# Minibinder design review: PqqD from Acidobacteriota

The target was the pyrroloquinoline quinone biosynthesis peptide chaperone PqqD from Acidobacteriota.

Target sequence: MPAPLDESRPRLATGCRWGGTEENRMVLYPEGAIKLHGTGREVLERCDGQRTFGELIAELQKEFGTTDPEKIRGDISGFLEQLQRRRIVDY

Starting binder sequence: MFDLKAIAIILAKIFMENLKEANKLGGIDDEDELREFMEFQLDSFRERILKPLGLSDEEIEEVRKYYFEAVEYLIKNDQ

The two are predicted to dock like this:
Amino acid sequence: MPAPLDESRPRLATGCRWGGTEENRMVLYPEGAIKLHGTGREVLERCDGQRTFGELIAELQKEFGTTDPEKIRGDISGFLEQLQRRRIVDY
Amino acid sequence: MFDLKAIAIILAKIFMENLKEANKLGGIDDEDELREFMEFQLDSFRERILKPLGLSDEEIEEVRKYYFEAVEYLIKNDQ
């Protein structure tokens, strides 16, 4: 249940799949489905198993133009932790 | 020999529990999303349950038929 480390490489967990339409994206997982939009969608789209958590954070801080980099990092870290508990993301 | 309809009803009931949870997390809003989720769940059941039980592709297809029918029935009666 720990937060992602900067060198970790978050990815969709085994058995999960993107679904829905372009306007209404969701992730399907063995025990359910979760709708994704806005920031949550942007985060999960970058969970490709190849970029590191540090790179993911830097990209989103730049894209969102945040004045509080530490807060956005904490929010994203907490979001990924919630998805990990549901077995939607591995890192 | 397995009772394919009984298996399908059990899987449909498991799906209904997963659908209730999905609805708490933003929901399945229309029939296209529902069908996509049903297909995904069945694919997962195929790999984790039906193949290990030794069902043939033909038996799995029959389970699929009953599964869709059972889910439709359960949704209509779960109003």
């Amino acid at each position: 249940m720990p937060a992602p480390l900067d060198e970790s490489r978050p990815r969709l967990a085994t058995g999960c799949r993107w679904g829905g339409t372009e306007e209404n994206r969701m992730v399907l997982y063995p025990e359910g489905a979760i709708k994704l939009h806005g920031t949550g969608r942007e985060v999960l789209e970058r969970c490709d198993g190849q970029r590191t958590f540090g790179e993911l954070i830097a990209e989103l801080q730049k894209e969102f133009g945040t004045t509080d980099p530490e807060k956005i990092r904490g929010d994203i870290s907490g979001f990924l932790e919630q998805l990990q508990r549901r077995r939607i993301v591995d890192y | 020999m397995f009772d394919l309809k009984a298996i399908a009803i059990i899987l449909a009931k498991i799906f209904m529990e997963n659908l209730k949870e999905a609805n708490k997390l933003g929901g399945i809003d229309d029939e296209d999303e529902l069908r996509e989720f049903m297909e995904f769940q069945l694919d997962s059941f195929r790999e984790r349950i039906l193949k290990p039980l030794g069902l043939s592709d033909e038996e799995i297809e029959e389970v699929r038929k009953y599964y869709f029918e059972a889910v439709e029935y359960l949704i209509k009666n779960d109003q």

All structures and binding outcomes here were computed from predicted complexes, and none was measured.

## Helix 2 and its surroundings

With A22L, G26F, E33I and R48H introduced into the starting design, the first template, predicted affinity fell sharply. No reliable bound arrangement emerged. Binder A22 had rested against target A33, while G26 and R48 had only grazed target K35 and P30. Binder E33 had hydrogen-bonded to target N24, lain against M26 and formed a salt bridge with K35. Isoleucine cannot supply those polar interactions, but the loss could not be assigned to any one substitution.

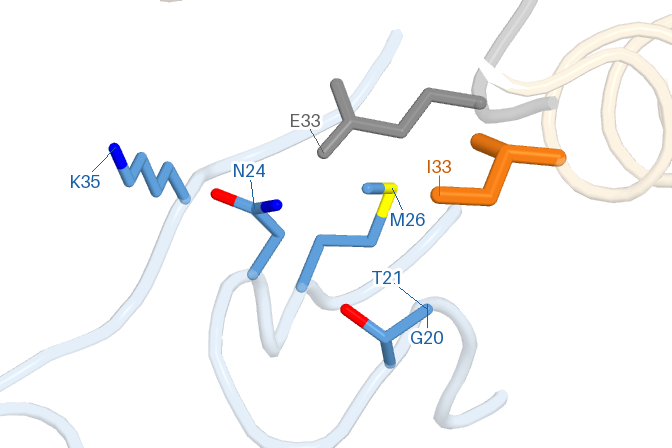
Binder substitution E33I near target N24, M26 and K35, with the old side chain in gray, the new one in orange and target residues in blue. In every panel, a dashed line is a polar contact in that particular model; some don't hold up in repeat predictions, and the text doesn't count them.

E36Q, in helix 2, amounted to a downgrade in predicted binding. The glutamate had lain against target G19 and L28 and hydrogen-bonded to the backbone of G20, whereas the mutant's placement was uncertain. Glutamine has nearly the same shape, which suggested that the negative charge mattered.

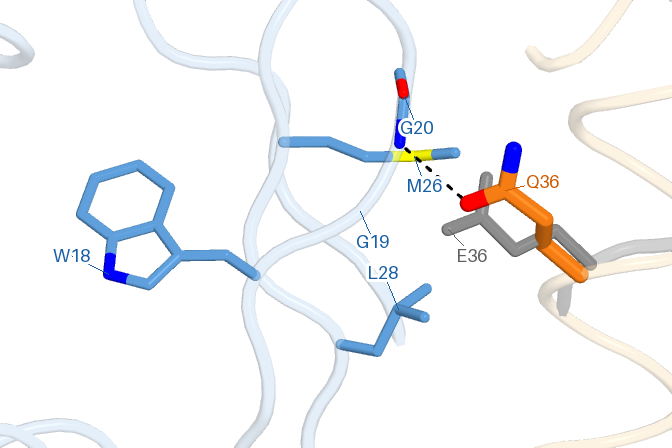
Binder E36Q beside target G19, G20 and L28.

## Helix 1, the loop and the helix 2 aromatics

With A22W in place, the modelled binder engaged the target far worse than the template did. The small helix 1 alanine had sat against A33 in a target strand. The mutant could not be docked with confidence, plausibly because an indole ring needs much more room than a methyl group.

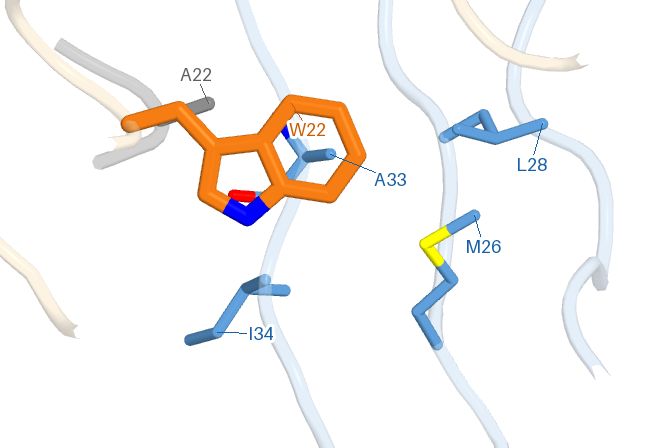
Binder A22W, laid onto the earlier design's pose, with target M26, L28, A33 and I34.

The next mutant, L25I, was a looser predicted binder than the template. This loop leucine had leaned on R86 in a target helix, and no dependable complex was found after the swap. Both residues are equally large and hydrophobic, so branching nearer the backbone may have disturbed the fit or the loop's shape.

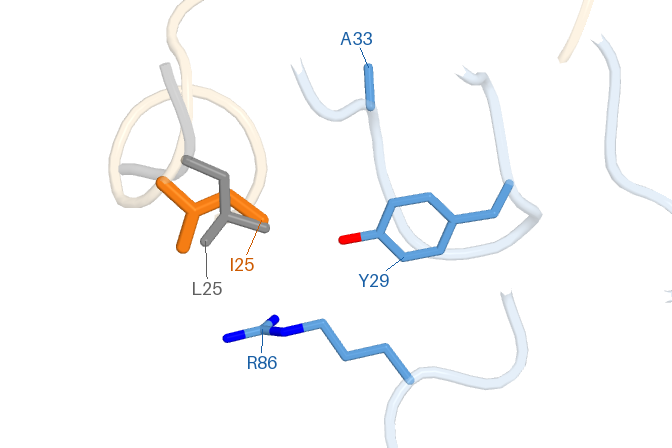
Binder L25I near target Y29, A33 and R86.

Carrying A22I, the binder was expected to attach less firmly. Alanine's contact with target A33 gave way to an unresolved binding mode. The penalty was smaller than with tryptophan, consistent with a tight space where even moderate hydrophobic bulk was unwelcome.

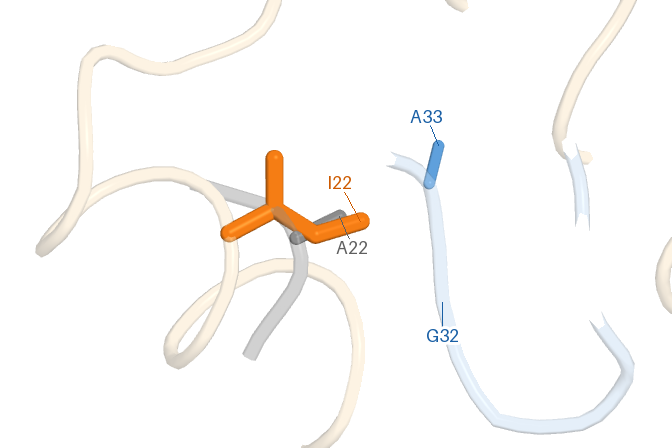
Binder A22I beside target G32 and A33.

Per the model, N18P, E21A, G26F and F40Q together probably lowered affinity a great deal. Binder N18 had contacted target E31, E21 had brushed that same residue, and G26 had skimmed K35. Binder F40 had covered target G15, R17, L28 and Y29. The mutant had no trustworthy placement. A proline within helix 1 and the loss of a broad aromatic contact were both plausible causes, though neither was isolated.

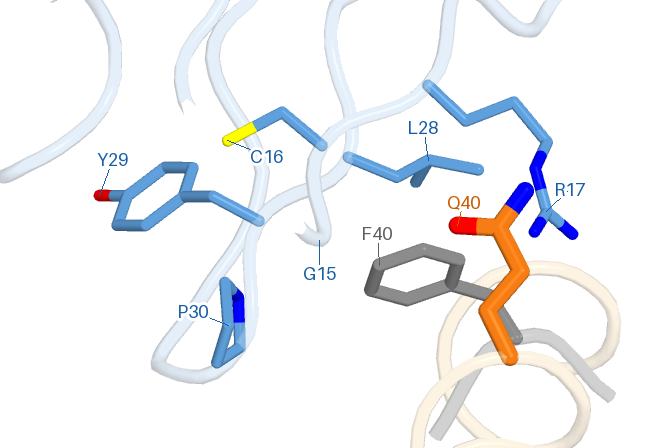
Binder F40Q, laid onto the earlier design's pose, with target G15, R17, L28 and Y29.

Once L25W, E36N, F37N and F40A were introduced, computed affinity dropped steeply. The bound geometry became uncertain, leaving no evidence of what replaced binder L25's contact with target R86 or E36's bond to the target G20 backbone. Binder F37 had covered target L28, G32 and A33, next to the patch under F40. Removing both rings probably stripped much of the hydrophobic face of helix 2, although the other substitutions may have contributed.

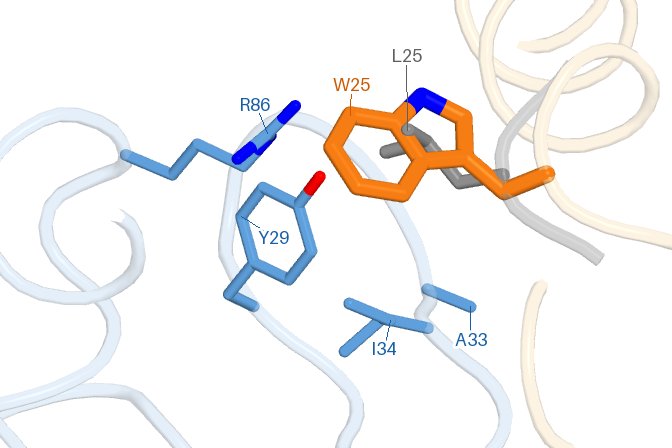
Binder L25W, laid onto the earlier design's pose, near target Y29, A33, I34 and R86.

A22E counted as a large downgrade in modelled binding. It put a longer, charged side chain where a methyl group had met target A33, and no convincing complex resulted. Tryptophan, isoleucine and glutamate differ in chemistry but all exceed alanine in size, making crowding the simplest shared explanation. Burying a charge may have added to the cost.

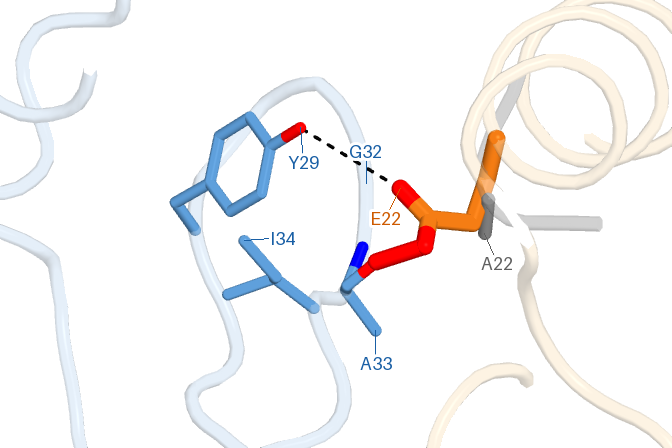
Binder A22E near target G32, A33 and I34.

## Helix 3 and the interface margins

With Y67F in place, the binder was predicted to engage the target far better, and this mutant became the template. Neither residue at this helix 3 position made steady contact with the target. Elsewhere, binder E21 gained a salt bridge with target R86 and Q41 gained a hydrogen bond to the target Y29 backbone, while F37 lost contact with target L28. Removing the hydroxyl may have changed how the binder's helices settled together, so the benefit was presumably indirect.

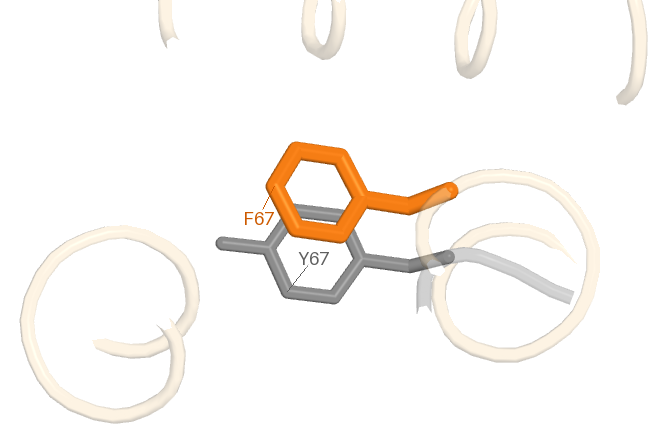
Binder Y67F, with no target residue close enough to be drawn.

The combination of E21W, G27Q, I28K and F40A gave a much looser predicted binder than the template. Its position on the target could not be established. Binder E21 had paired with target R86, the G27 backbone had bonded to K35, and I28 had lightly touched M26 and A33. Binder F40 had covered target R17, L28 and Y29. Charge pairing, loop flexibility and hydrophobic coverage all changed at once, so their effects could not be separated.

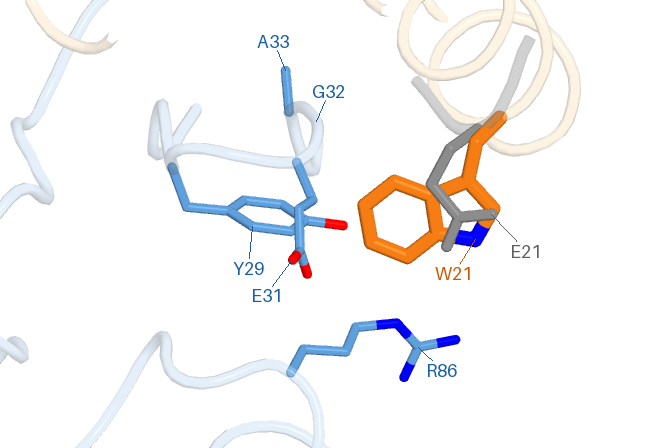
Binder E21W, laid onto the earlier design's pose, near target Y29, E31 and R86.

Bearing F68L, the binder was expected to hold the target more firmly, and the substitution joined Y67F in the template. This helix 3 position had no lasting target contact before or after. The interface contacts did not explain the gain, though a smaller hydrophobic residue might have fitted better within the binder.

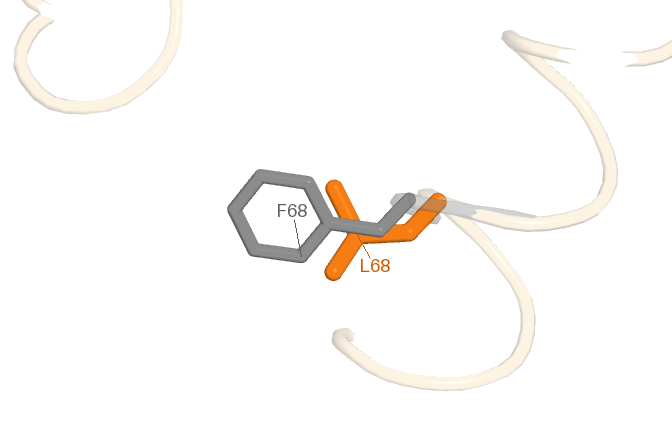
Binder F68L, with no target residue near enough to be shown.

According to the model, F15A, D29E, D30N and D78N probably boosted affinity, and all were carried into the template. Only position 29, in the loop, steadily contacted the target, and the longer glutamate preserved its salt bridge with target K35. Binder I28 gained packing against target M26. Meanwhile the bridge from binder E21 to target R86 and the bond from binder Q41 to the target Y29 backbone disappeared, suggesting that neither was essential. No single substitution could be credited.

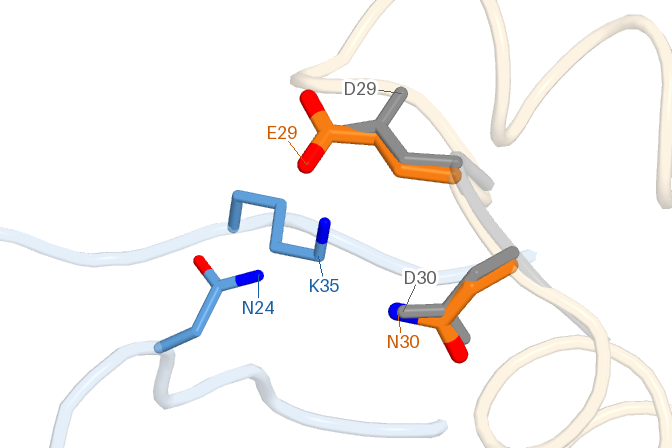
Binder D29E and D30N with target N24 and K35.

## The loop and helix 2 along the target strands

With G27A introduced, predicted affinity fell. The alanine kept glycine's backbone hydrogen bond to target K35 and added contacts with target A33 and I34. However, binder L25 lost its packing against target I34 and R86, along with its own backbone bond to the K35 backbone. The methyl group apparently shifted the loop, costing more at L25 than it gained locally.

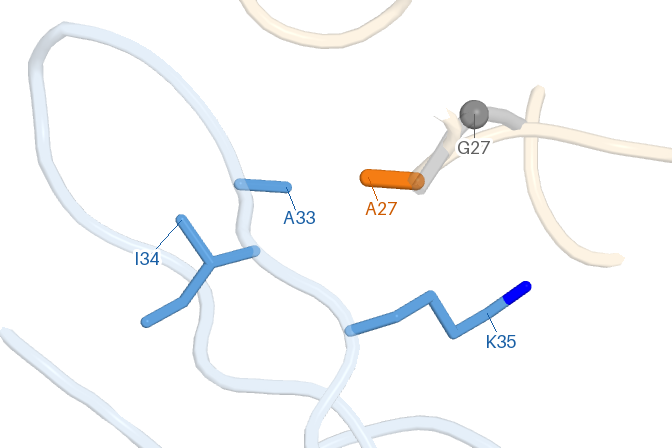
Binder G27A beside target A33, I34 and K35.

D43F was a step down in computed binding. The helix 2 aspartate had formed a salt bridge with target R17, which the phenylalanine only grazed. Binder I28 also lost contact with target M26. An aromatic ring can stack against arginine, but here it seemed a poor replacement for an opposite charge.

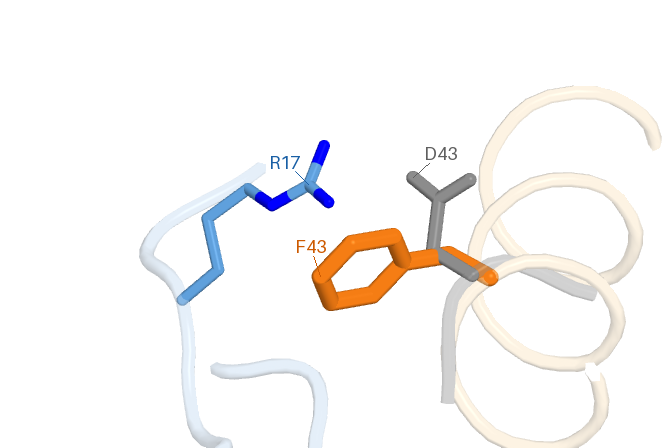
Binder D43F beside target R17.

With E36L in place, modelled engagement of the target was far worse than the template's. No credible docking remained. Leucine might in principle have matched glutamate's packing against target G19 and L28, but its side chain could neither hydrogen-bond to the G20 backbone nor carry a charge.

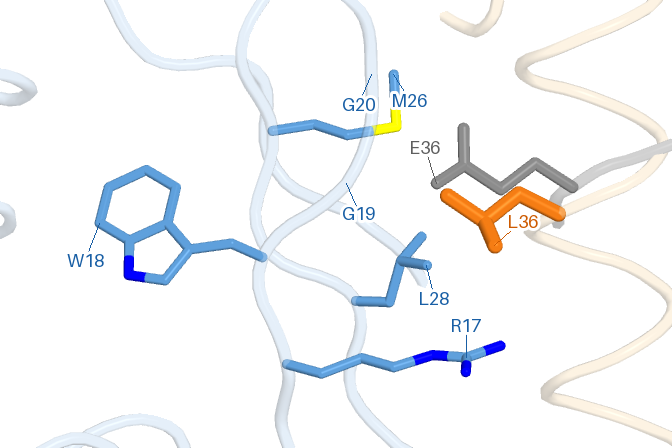
Binder E36L near target R17, G19, G20 and L28.

E36Q, now made on the updated template, gave a much weaker predicted binder. This time the glutamine could be placed. It retained the bond to the target G20 backbone but lost the packing against target G19 and L28, while binder F40 gained contacts with target G15 and P30. The hydrogen bond alone therefore seemed insufficient. Every replacement tried here had removed the charge, which may have helped seat helix 2, although E36 made no salt bridge with the target.

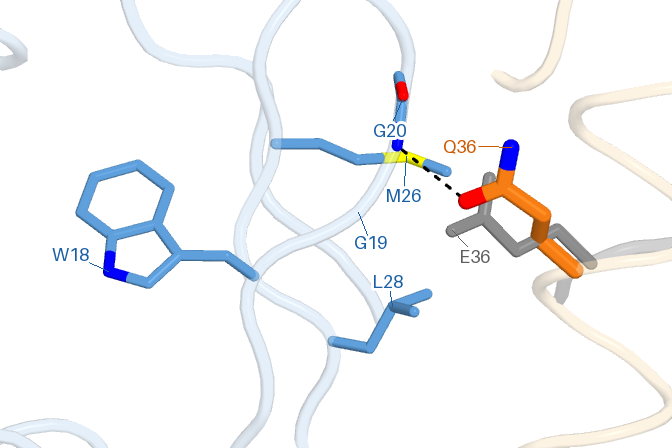
Binder E36Q with target W18, G19, G20, M26 and L28.

Carrying I28Y, the binder was predicted to attach far less firmly. The loop isoleucine had nestled against target M26, and the mutant yielded no well-defined complex. A long, rigid ring with a polar tip was probably hard to accommodate between the loop and the target strand.

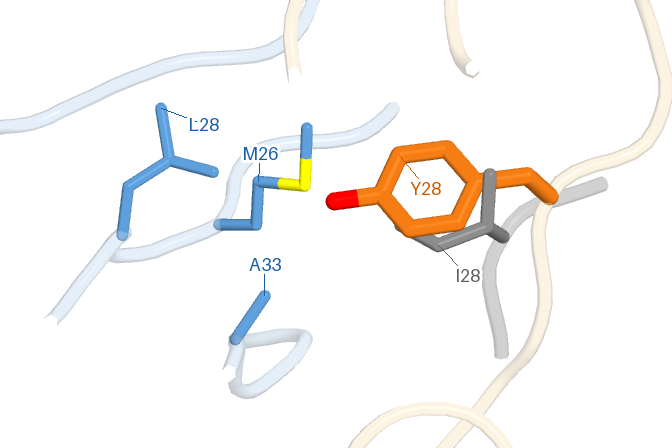
Binder I28Y, laid onto the earlier design's pose, with target M26, L28 and A33.

In the model, E33M probably reduced affinity. Methionine still lay against target M26 and touched N24, but it gave up the hydrogen bond to N24 and the salt bridge with K35. In the loop, binder G27 lost its bond to target K35 and I28 lost contact with target M26. The glutamate may thus have helped position the neighboring loop as well as contacting the target itself.

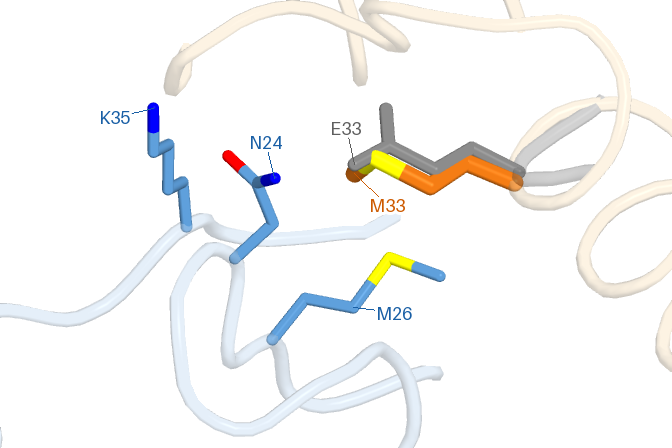
Binder E33M beside target N24, M26 and K35.

## What the target wants from a binder

The best design combined F15A, D29E, D30N, Y67F, F68L and D78N. It had a confidently modelled interface and was predicted to bind far better than the starting design.

Final binder sequence: MFDLKAIAIILAKIAMENLKEANKLGGIENEDELREFMEFQLDSFRERILKPLGLSDEEIEEVRKYFLEAVEYLIKNNQ

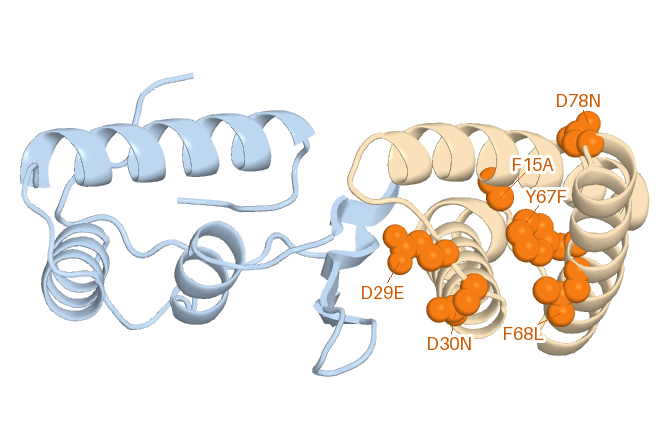
The whole final complex, with the target in pale blue, the binder in pale orange and side chains that differ from the start as orange spheres.

The predictions favored a helix 2 that combined acids with aromatic rings. Binder E33 and D43 paired with target K35 and R17, and E36 bonded to the target G20 backbone, where even glutamine was a poor substitute. Binder F37 covered target G32 and A33, and F40 covered target R17, L28 and Y29, although these rings were only ever replaced alongside other substitutions. Binder N18 and Q41 supplied hydrogen bonds to the target P30 backbone.

In helix 1 and the loop, the predictions favored a close fit: alanine at 22 against target G32 and A33, leucine at 25 against I34 and R86, glycine at 27 with its backbone bonded to K35, and isoleucine at 28 against M26. Either acid at binder position 29 maintained the salt bridge with target K35.

The changes to avoid were added bulk at binder positions 22, 27 and 28, branching near the backbone at 25, and loss of charge at 33, 36 or 43. The predicted gains came from mutants that preserved the interface chemistry, most clearly those with hydrophobic substitutions at 67 and 68, away from the target.